Client: The site on my target, an OmpA family protein from Marinomonas, pairs a polar, glutamine-rich helix with a strand offering exposed backbone and some greasy surface. How can a nanobody satisfy both?

The target sequence is: MTLQGCPEESNSLLSMDMQILFKPNSYRVSPRFYGKIQQLADFLRSHPDTKVRIEGHTDNRGSAADNQQLSQDRAQAISDILIDKFKIASHRVTAIGYGDSQPVASNETPEGQMKNRRVVAEVLSNQTRQLKKWTIYSVDQDIQ

The starting nanobody is: EVQLVESGGGLVQAGGSLRLSCVASGIISSKDPMAWYRQPPGNERDWVATIVNGQTAYADSVKGRFTVSRDNAKNTLYLQMNSLEPEDTATYYCWDGKRRIWGQGTLVTVSS

Folding the sequences together gives this model.
Amino acid sequence: MTLQGCPEESNSLLSMDMQILFKPNSYRVSPRFYGKIQQLADFLRSHPDTKVRIEGHTDNRGSAADNQQLSQDRAQAISDILIDKFKIASHRVTAIGYGDSQPVASNETPEGQMKNRRVVAEVLSNQTRQLKKWTIYSVDQDIQ
Amino acid sequence: EVQLVESGGGLVQAGGSLRLSCVASGIISSKDPMAWYRQPPGNERDWVATIVNGQTAYADSVKGRFTVSRDNAKNTLYLQMNSLEPEDTATYYCWDGKRRIWGQGTLVTVSS
């Protein structure tokens, strides 16, 4: 039996759970969440050969175009904080909104909708190093 | 102020190809997201593709058939559409994510 690794592995995604809350229809990131974004920034600094894709997602309520715009704005807000506040080089950070086109759970239940309302940080490397994926949840303010 | 003007739409047979262009009247930066959306007749606008920092993303329904690209020297965003199907019939819109503005749209009709 052998546990030998391949000399080159395909890029793989890892995730860390980051919970950053957004008010409904808002893309403002409260400063109370900057510590969580700093954890992502610290990882990127420690691994200078990596890039991050910040992915925004919504549930299926509202129009698809509005959801796409909102998800893009939320992803961009986190990207801007990484670049402007934490000084990550802009070519290393990409923000892409998917709106409601990429559900991970049923949109027919409140629980599934909550799982779909998320922002995900995917860290990619060109080498065989460990990759991290941060899931960043958004909560529309339809809860008390 | 910056405007986006789409062109390249038209009537095409199923299985055919079209290339759409979106020309910006001002400078666009590769770090800012640009995207294509489409609105099928009688339906809401759907996301098609995004490009930012040389990275692209596609809706599942077009992945492998459509390619988004940009030419920064010409301030132009492109959408190459191959293997067109009747369900691709829609008005296609360009979107500038930094300025949050839309183009006027260009109609694509795919006949069976």
């Amino acid at each position: 039996m052998t546990l030998q690794g391949c000399p080159e592995e395909s890029n793989s995604l890892l995730s860390m759970d980051m919970q950053i809350l957004f008010k409904p229809n808002s893309y403002r990131v409260s400063p109370r969440f900057y510590g969580k974004i700093q954890q992502l920034a610290d990882f990127l600094r420690s691994h200078p050969d990596t890039k991050v894709r910040i992915e925004g997602h919504t549930d299926n309520r509202g129009s698809a175009a509005d959801n796409q715009q909102l998800s893009q704005d939320r992803a961009q807000a986190i990207s801007d904080i990484l670049i402007d506040k934490f000084k990550i080089a802009s070519h290393r950070v990409t923000a892409i909104g998917y709106g409601d086109s990429q559900p991970v759970a049923s949109n027919e239940t409140p629980e599934g909708q909550m799982k779909n309302r998320r922002v995900v940080a995917e860290v990619l490397s060109n080498q065989t190093r460990q990759l991290k994926k941060w899931t960043i949840y958004s909560v529309d303010q339809d809860i008390q | 102020e910056v405007q986006l003007v789409e062109s390249g739409g038209g009537l095409v047979q199923a299985g055919g190809s079209l290339r759409l262009s979106c020309v910006a009247s001002g400078i666009i930066s590769s770090k800012d997201p640009m995207a294509w959306y489409r609105q099928p007749p009688g339906n809401e606008r759907d996301w098609v593709a995004t490009i930012v920092n040389g990275q692209t993303a596609y809706a599942d329904s077009v992945k492998g058939r459509f390619t988004v690209s940009r030419d920064n020297a010409k301030n132009t965003l492109y959408l190459q559409m191959n293997s067109l199907e009747p369900e691709d019939t829609a008005t296609y819109y360009c979107w500038d994510g930094k300025r949050r503005i839309w183009g006027q749209g260009t109609l694509v009709t795919v006949s069976s």

Consultant: It has to replace the hydrogen bonds those polar groups make with water while fitting closely over the nonpolar parts. All structures and outcomes here are computed predictions, untested by experiment. Numbering runs sequentially along each chain, without an antibody scheme.

Client: The first design swaps proline 33 to isoleucine in CDR1 and asparagine 53 to serine in CDR2. Pro33 rests against target Gln72, and Asn53 hydrogen-bonds to the backbone of target Ser90 and Val93. Might this variant be expected to bind more poorly?

Consultant: Yes, far poorer binding is expected, with no reliable placement on the target. Isoleucine may crowd the helix, or serine may fall short of the backbone; this design cannot separate the two.

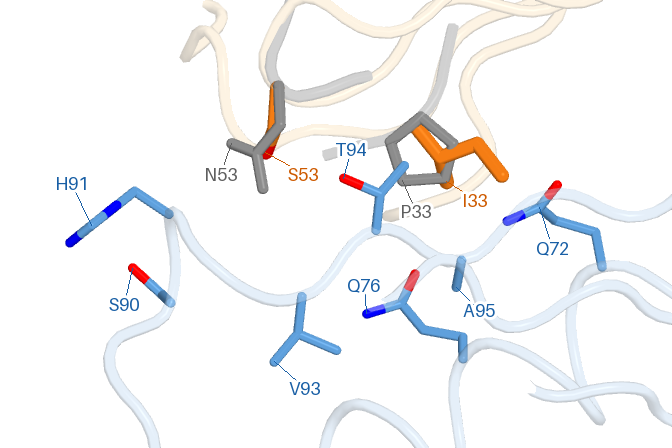
Proline 33 to isoleucine and asparagine 53 to serine, overlaid on the earlier pose, with old side chains gray, new ones orange and target residues, including Gln72, Ser90 and Val93, blue. Here and below, any dashes link polar atoms that lie close in one sampled model; the discussion ignores those that don't recur across predictions.

Client: Thr50 in CDR2 touches target Ile96. Does threonine 50 to tyrosine make the association less stable?

Consultant: Yes, the predicted association is much less stable. No trustworthy pose emerges, perhaps because the ring cannot fit a space suited to threonine.

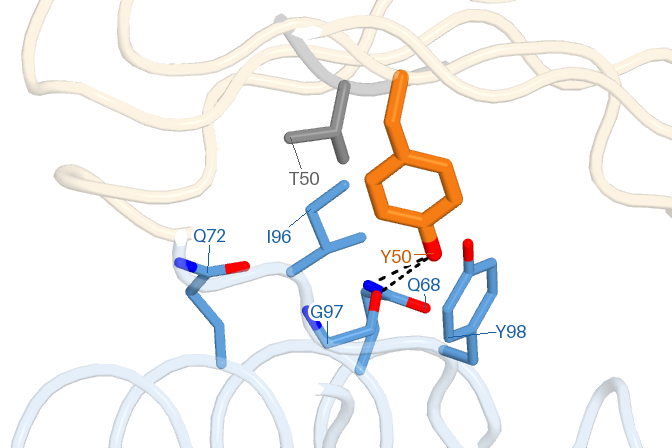
Threonine 50 to tyrosine, near target Gln68, Gln72 and Ile96.

Client: Val52 in CDR2 lies against target Thr94 and Ile96. Is the valine 52 to tyrosine variant predicted to bind more strongly?

Consultant: No, it appears to bind more weakly, and its position is uncertain. A bulky ring may push the loop off the strand.

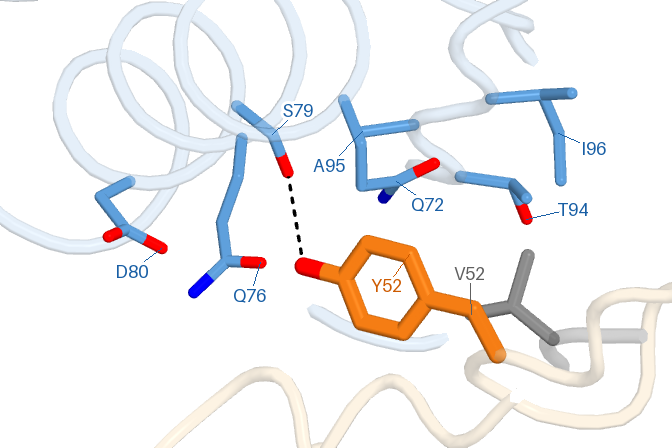
Valine 52 to tyrosine, near target Thr94 and Ile96.

Client: Tell me whether asparagine 53 to glycine, removing the side chain beside target Ser90 and Val93, leaves binding better or worse than in the parent sequence.

Consultant: Worse, by prediction, with no convincing complex. Glycine likely gives up the bonds to the target backbone and loosens the loop.

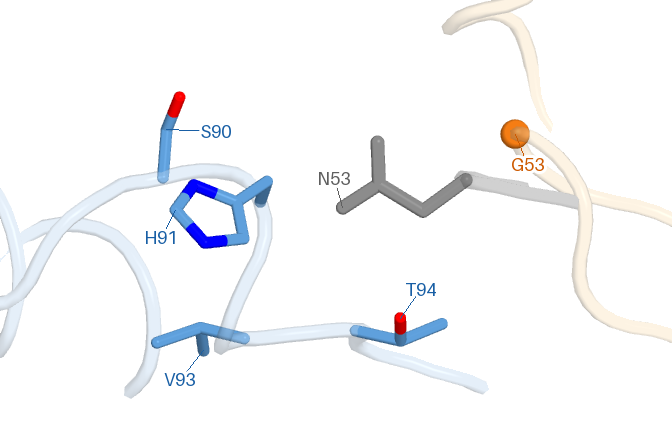
Asparagine 53 to glycine, near target Ser90 and Val93.

Client: Back to Pro33, which meets target Gln72. Is proline 33 to alanine an upgrade or a downgrade?

Consultant: A predicted upgrade, so this becomes the parent sequence. Alanine still touches Gln72, while binder Asn53 gains contact with target Thr94 and binder Thr50 loses contact with target Ile96. The smaller residue may let the loops settle differently.

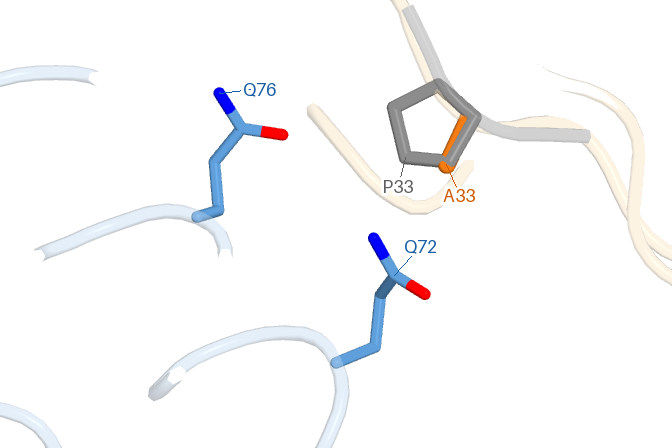
Proline 33 to alanine, near target Gln72 and Gln76.

Client: Ala57 in CDR2 sits against target Tyr98. Is alanine 57 to serine harmful or helpful?

Consultant: Very harmful, apparently: the prediction finds no dependable binding mode. The added hydroxyl may be buried without a partner where a methyl suits the aromatic surface.

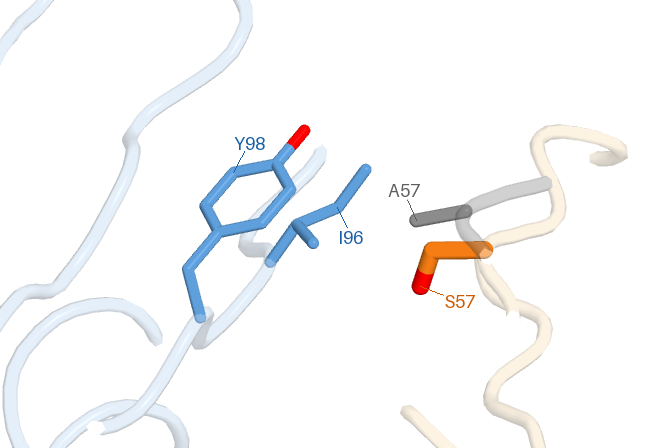
Alanine 57 to serine, near target Ile96 and Tyr98.

Client: Might valine 52 to arginine, at the contact with target Thr94 and Ile96, be expected to give poorer binding?

Consultant: Yes, much poorer binding is expected, and the pose is unresolved. Like tyrosine, arginine is probably too large, and it brings charge to a partly nonpolar patch.

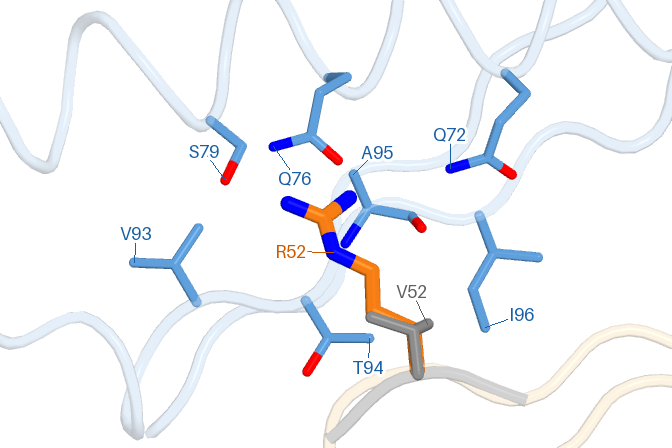
Valine 52 to arginine, overlaid on the earlier pose, near target Thr94 and Ile96.

Client: Does alanine 57 to asparagine, replacing the methyl against target Tyr98, make the association less stable?

Consultant: Yes, far less stable in the prediction, with no clear docking. Together with serine, this suggests that the spot rejects added polarity, added size or both.

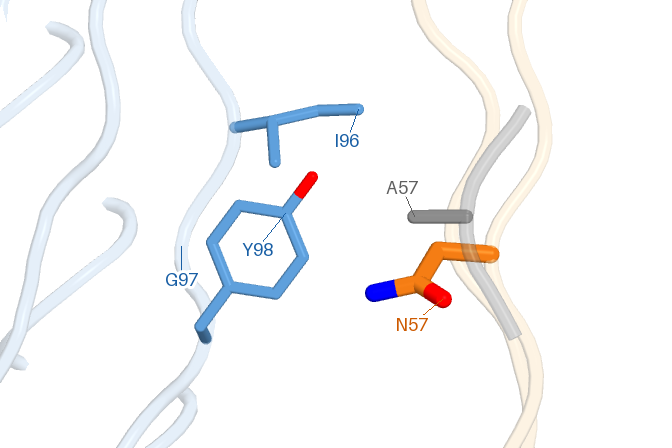
Alanine 57 to asparagine, near target Ile96 and Tyr98.

Client: Asn53 now touches target Thr94 besides bonding to the Ser90 and Val93 backbone. Is the asparagine 53 to aspartate variant predicted to bind more strongly?

Consultant: No, it appears to bind far more weakly and has no settled pose. Aspartate keeps the shape but lacks the amide's hydrogen-bond donor, and its charge may repel backbone carbonyls.

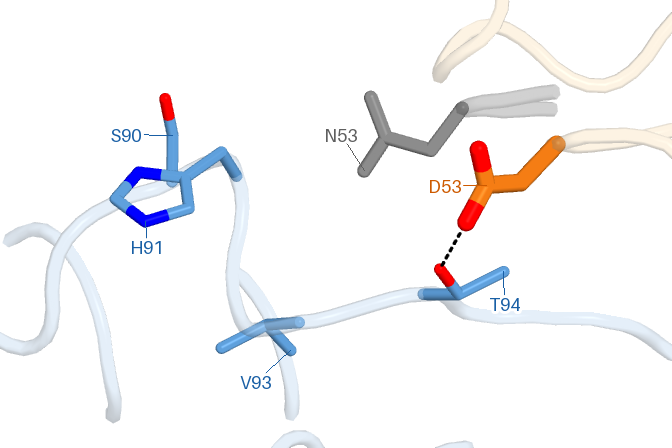
Asparagine 53 to aspartate, near target Ser90, Val93 and Thr94.

Client: Tell me whether asparagine 53 to threonine, at those same contacts, leaves binding better or worse.

Consultant: Much worse, as modelled, again without a credible placement. Threonine can donate a hydrogen bond, so asparagine's reach and geometry probably matter too.

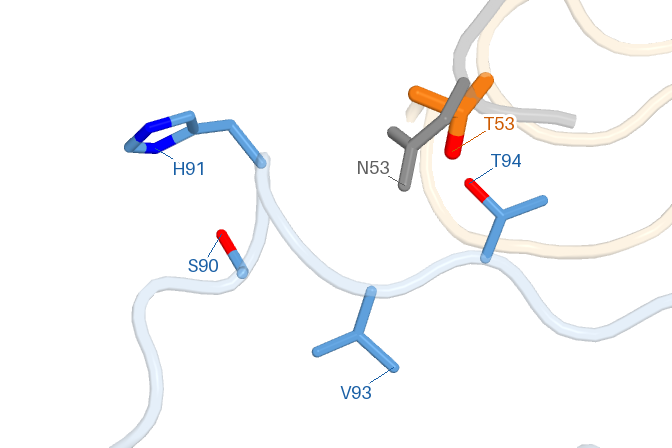
Asparagine 53 to threonine, near target Ser90, Val93 and Thr94.

Client: Gly97 in CDR3 only grazes target Asp73. Is glycine 97 to tyrosine an upgrade or a downgrade?

Consultant: A large predicted upgrade, and the new parent sequence. The ring lies against target Gln69 and Gln72, plausibly filling vacant space over their flat amides. That apparently outweighs losing binder Trp95's contact with Gln72 and binder Arg100's hydrogen bond to target Tyr27.

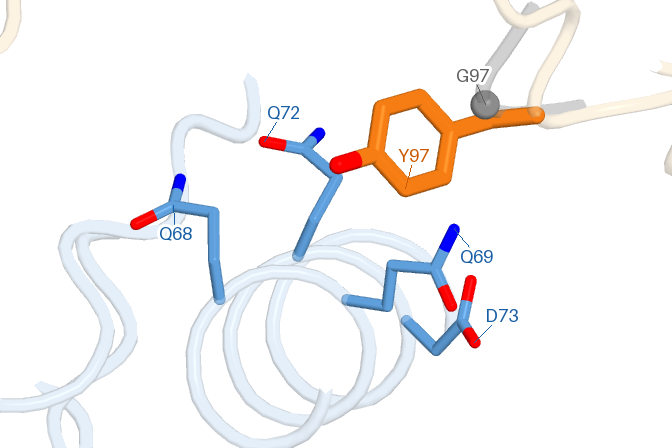
Glycine 97 to tyrosine, near target Gln69, Gln72 and Asp73.

Client: Thr50 now just brushes target Gln68 and Gln72. Is threonine 50 to serine harmful or helpful?

Consultant: Very harmful, apparently, with no reliable pose predicted. Such faint contacts do not explain it. Since tyrosine also fares badly, threonine's particular shape may support the binder's own surface.

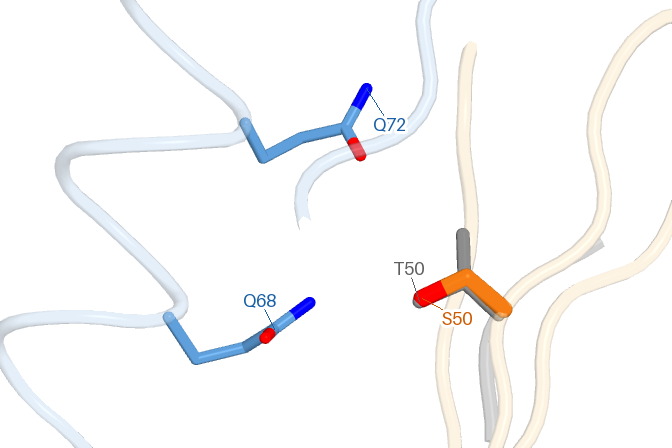
Threonine 50 to serine, near target Gln68 and Gln72.

Client: Take valine 52 to leucine with tyrosine 97 to phenylalanine. Val52 touches target Thr94 and Ile96, and Tyr97 covers target Gln69 and Gln72. Might this variant be expected to bind more poorly?

Consultant: Yes, poorer binding is expected. Phe97 keeps both glutamine contacts, but Leu52 shifts to target Ala95, and binder Asn53 loses its Val93 hydrogen bond and Thr94 contact. The framework gains contacts with target Ala65, Gln68 and Tyr98. Leucine may displace CDR2, though the missing hydroxyl could also matter.

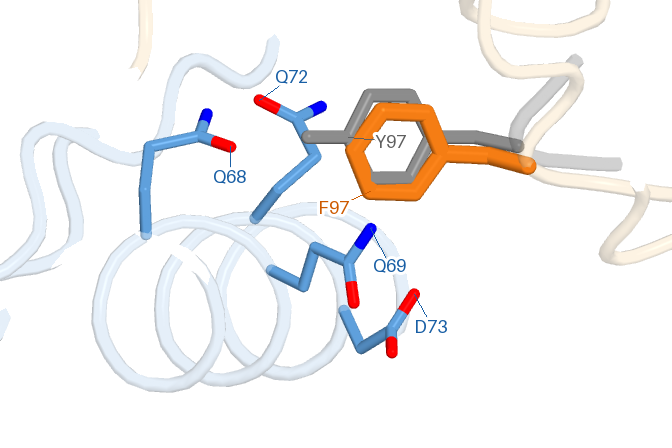
Tyrosine 97 to phenylalanine, near target Gln69 and Gln72.

Client: Arg100 in CDR3 forms a salt bridge with target Asp73. Does arginine 100 to valine make the association less stable?

Consultant: Yes, the computed association is much less stable. Valine makes no lasting target contact, and the lost charge pairing is the likely cause. New contacts from binder Lys31 to target Ser90 and binder Trp95 to target Gln69 do not appear to compensate.

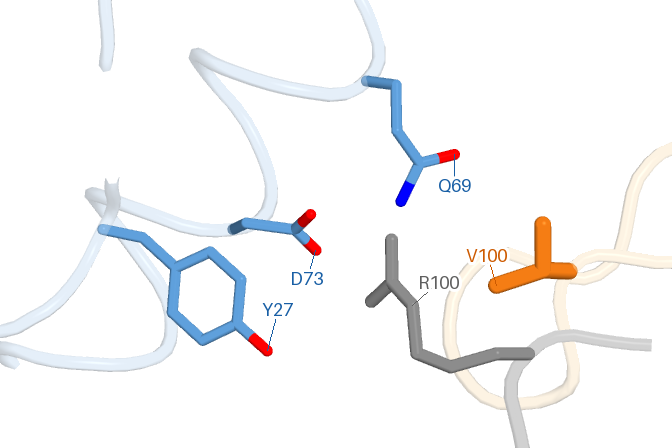
Arginine 100 to valine, near target Tyr27 and Asp73.

Client: Consider tryptophan 95 to serine with lysine 98 to arginine, both in CDR3. Trp95 touches target Gln69, while Lys98 has no persistent partner on the target. Is this variant predicted to bind more strongly?

Consultant: Yes, it appears to, and it becomes the parent sequence. Ser95 makes no steady contact, but Arg98 lies along target Gln76 and forms a salt bridge with Asp80. Binder Tyr97 now touches and hydrogen-bonds to target Gln68, and its backbone bonds to Gln69. The new charge pair may help, as may room freed for Tyr97, but neither swap is isolated.

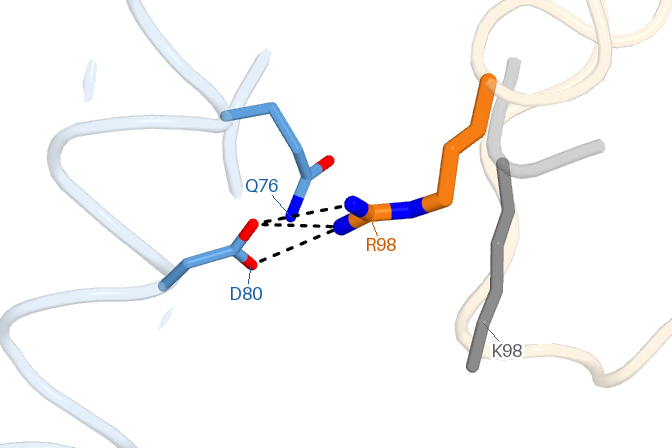
Lysine 98 to arginine, near target Gln76 and Asp80.

Client: Ala33 now only skims target Gln72. Tell me whether alanine 33 to valine leaves binding better or worse.

Consultant: Far worse, by prediction. Valine merely grazes Gln72 and Gln76, while binder Tyr97 leaves target Gln68 for Asp73 and Gln76. The branched side chain seems to nudge the ring aside, consistent with alanine's advantage over proline and possibly with the isoleucine result.

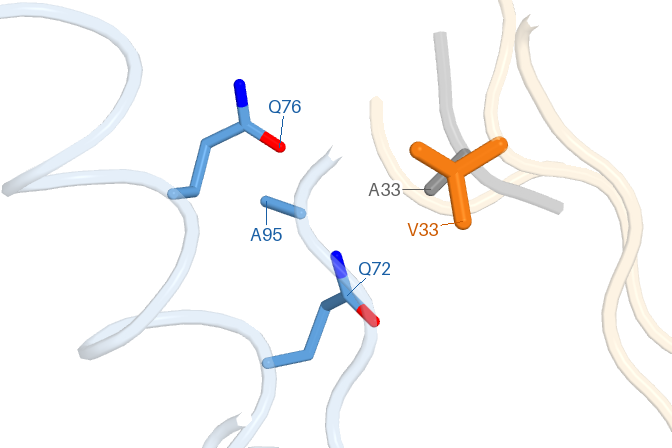
Alanine 33 to valine, near target Gln72 and Gln76.

Client: Which design comes out best overall?

Consultant: The one combining proline 33 to alanine, tryptophan 95 to serine, glycine 97 to tyrosine and lysine 98 to arginine. It is predicted to bind far better than the start, with a confidently modelled interface.

Its sequence is: EVQLVESGGGLVQAGGSLRLSCVASGIISSKDAMAWYRQPPGNERDWVATIVNGQTAYADSVKGRFTVSRDNAKNTLYLQMNSLEPEDTATYYCSDYRRRIWGQGTLVTVSS

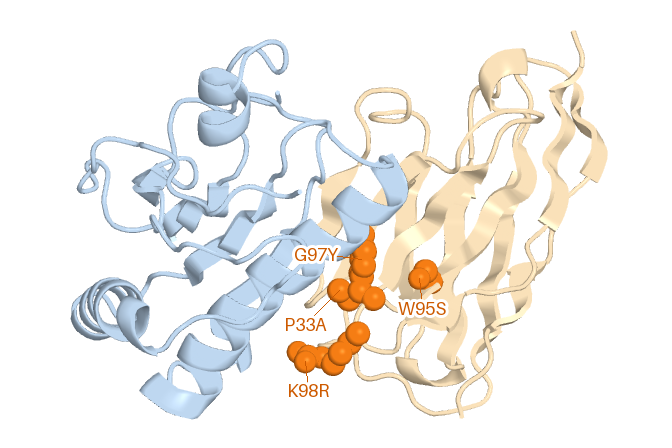
The whole final complex, with the target pale blue, the binder pale orange and side chains that differ from the start as orange spheres.

Client: So what does this target want from a binder?

Consultant: Along the helix, the predictions favor binder Tyr97 across target Gln68, Gln69 and Gln72, with Arg100 pairing with target Asp73. Arg98 opposite target Asp80 is favored too, though seen only alongside Ser95. Framework Tyr37 and Trp47 also meet this helix, but are never varied.

Along the strand, they favor compact nonpolar residues, binder Val52 against target Ile96 and Ala57 against target Ile96 and Tyr98, plus binder Asn53's neutral amide for the Val93 backbone. Binder Gln55, also never varied, hydrogen-bonds to target Arg53 and Thr94.

On the binder, they favor keeping threonine at 50 and a small residue at 33. They argue against branching at 33, bulk at 52, polar groups at 57, replacing Asn53 and giving up the positive charge at 100.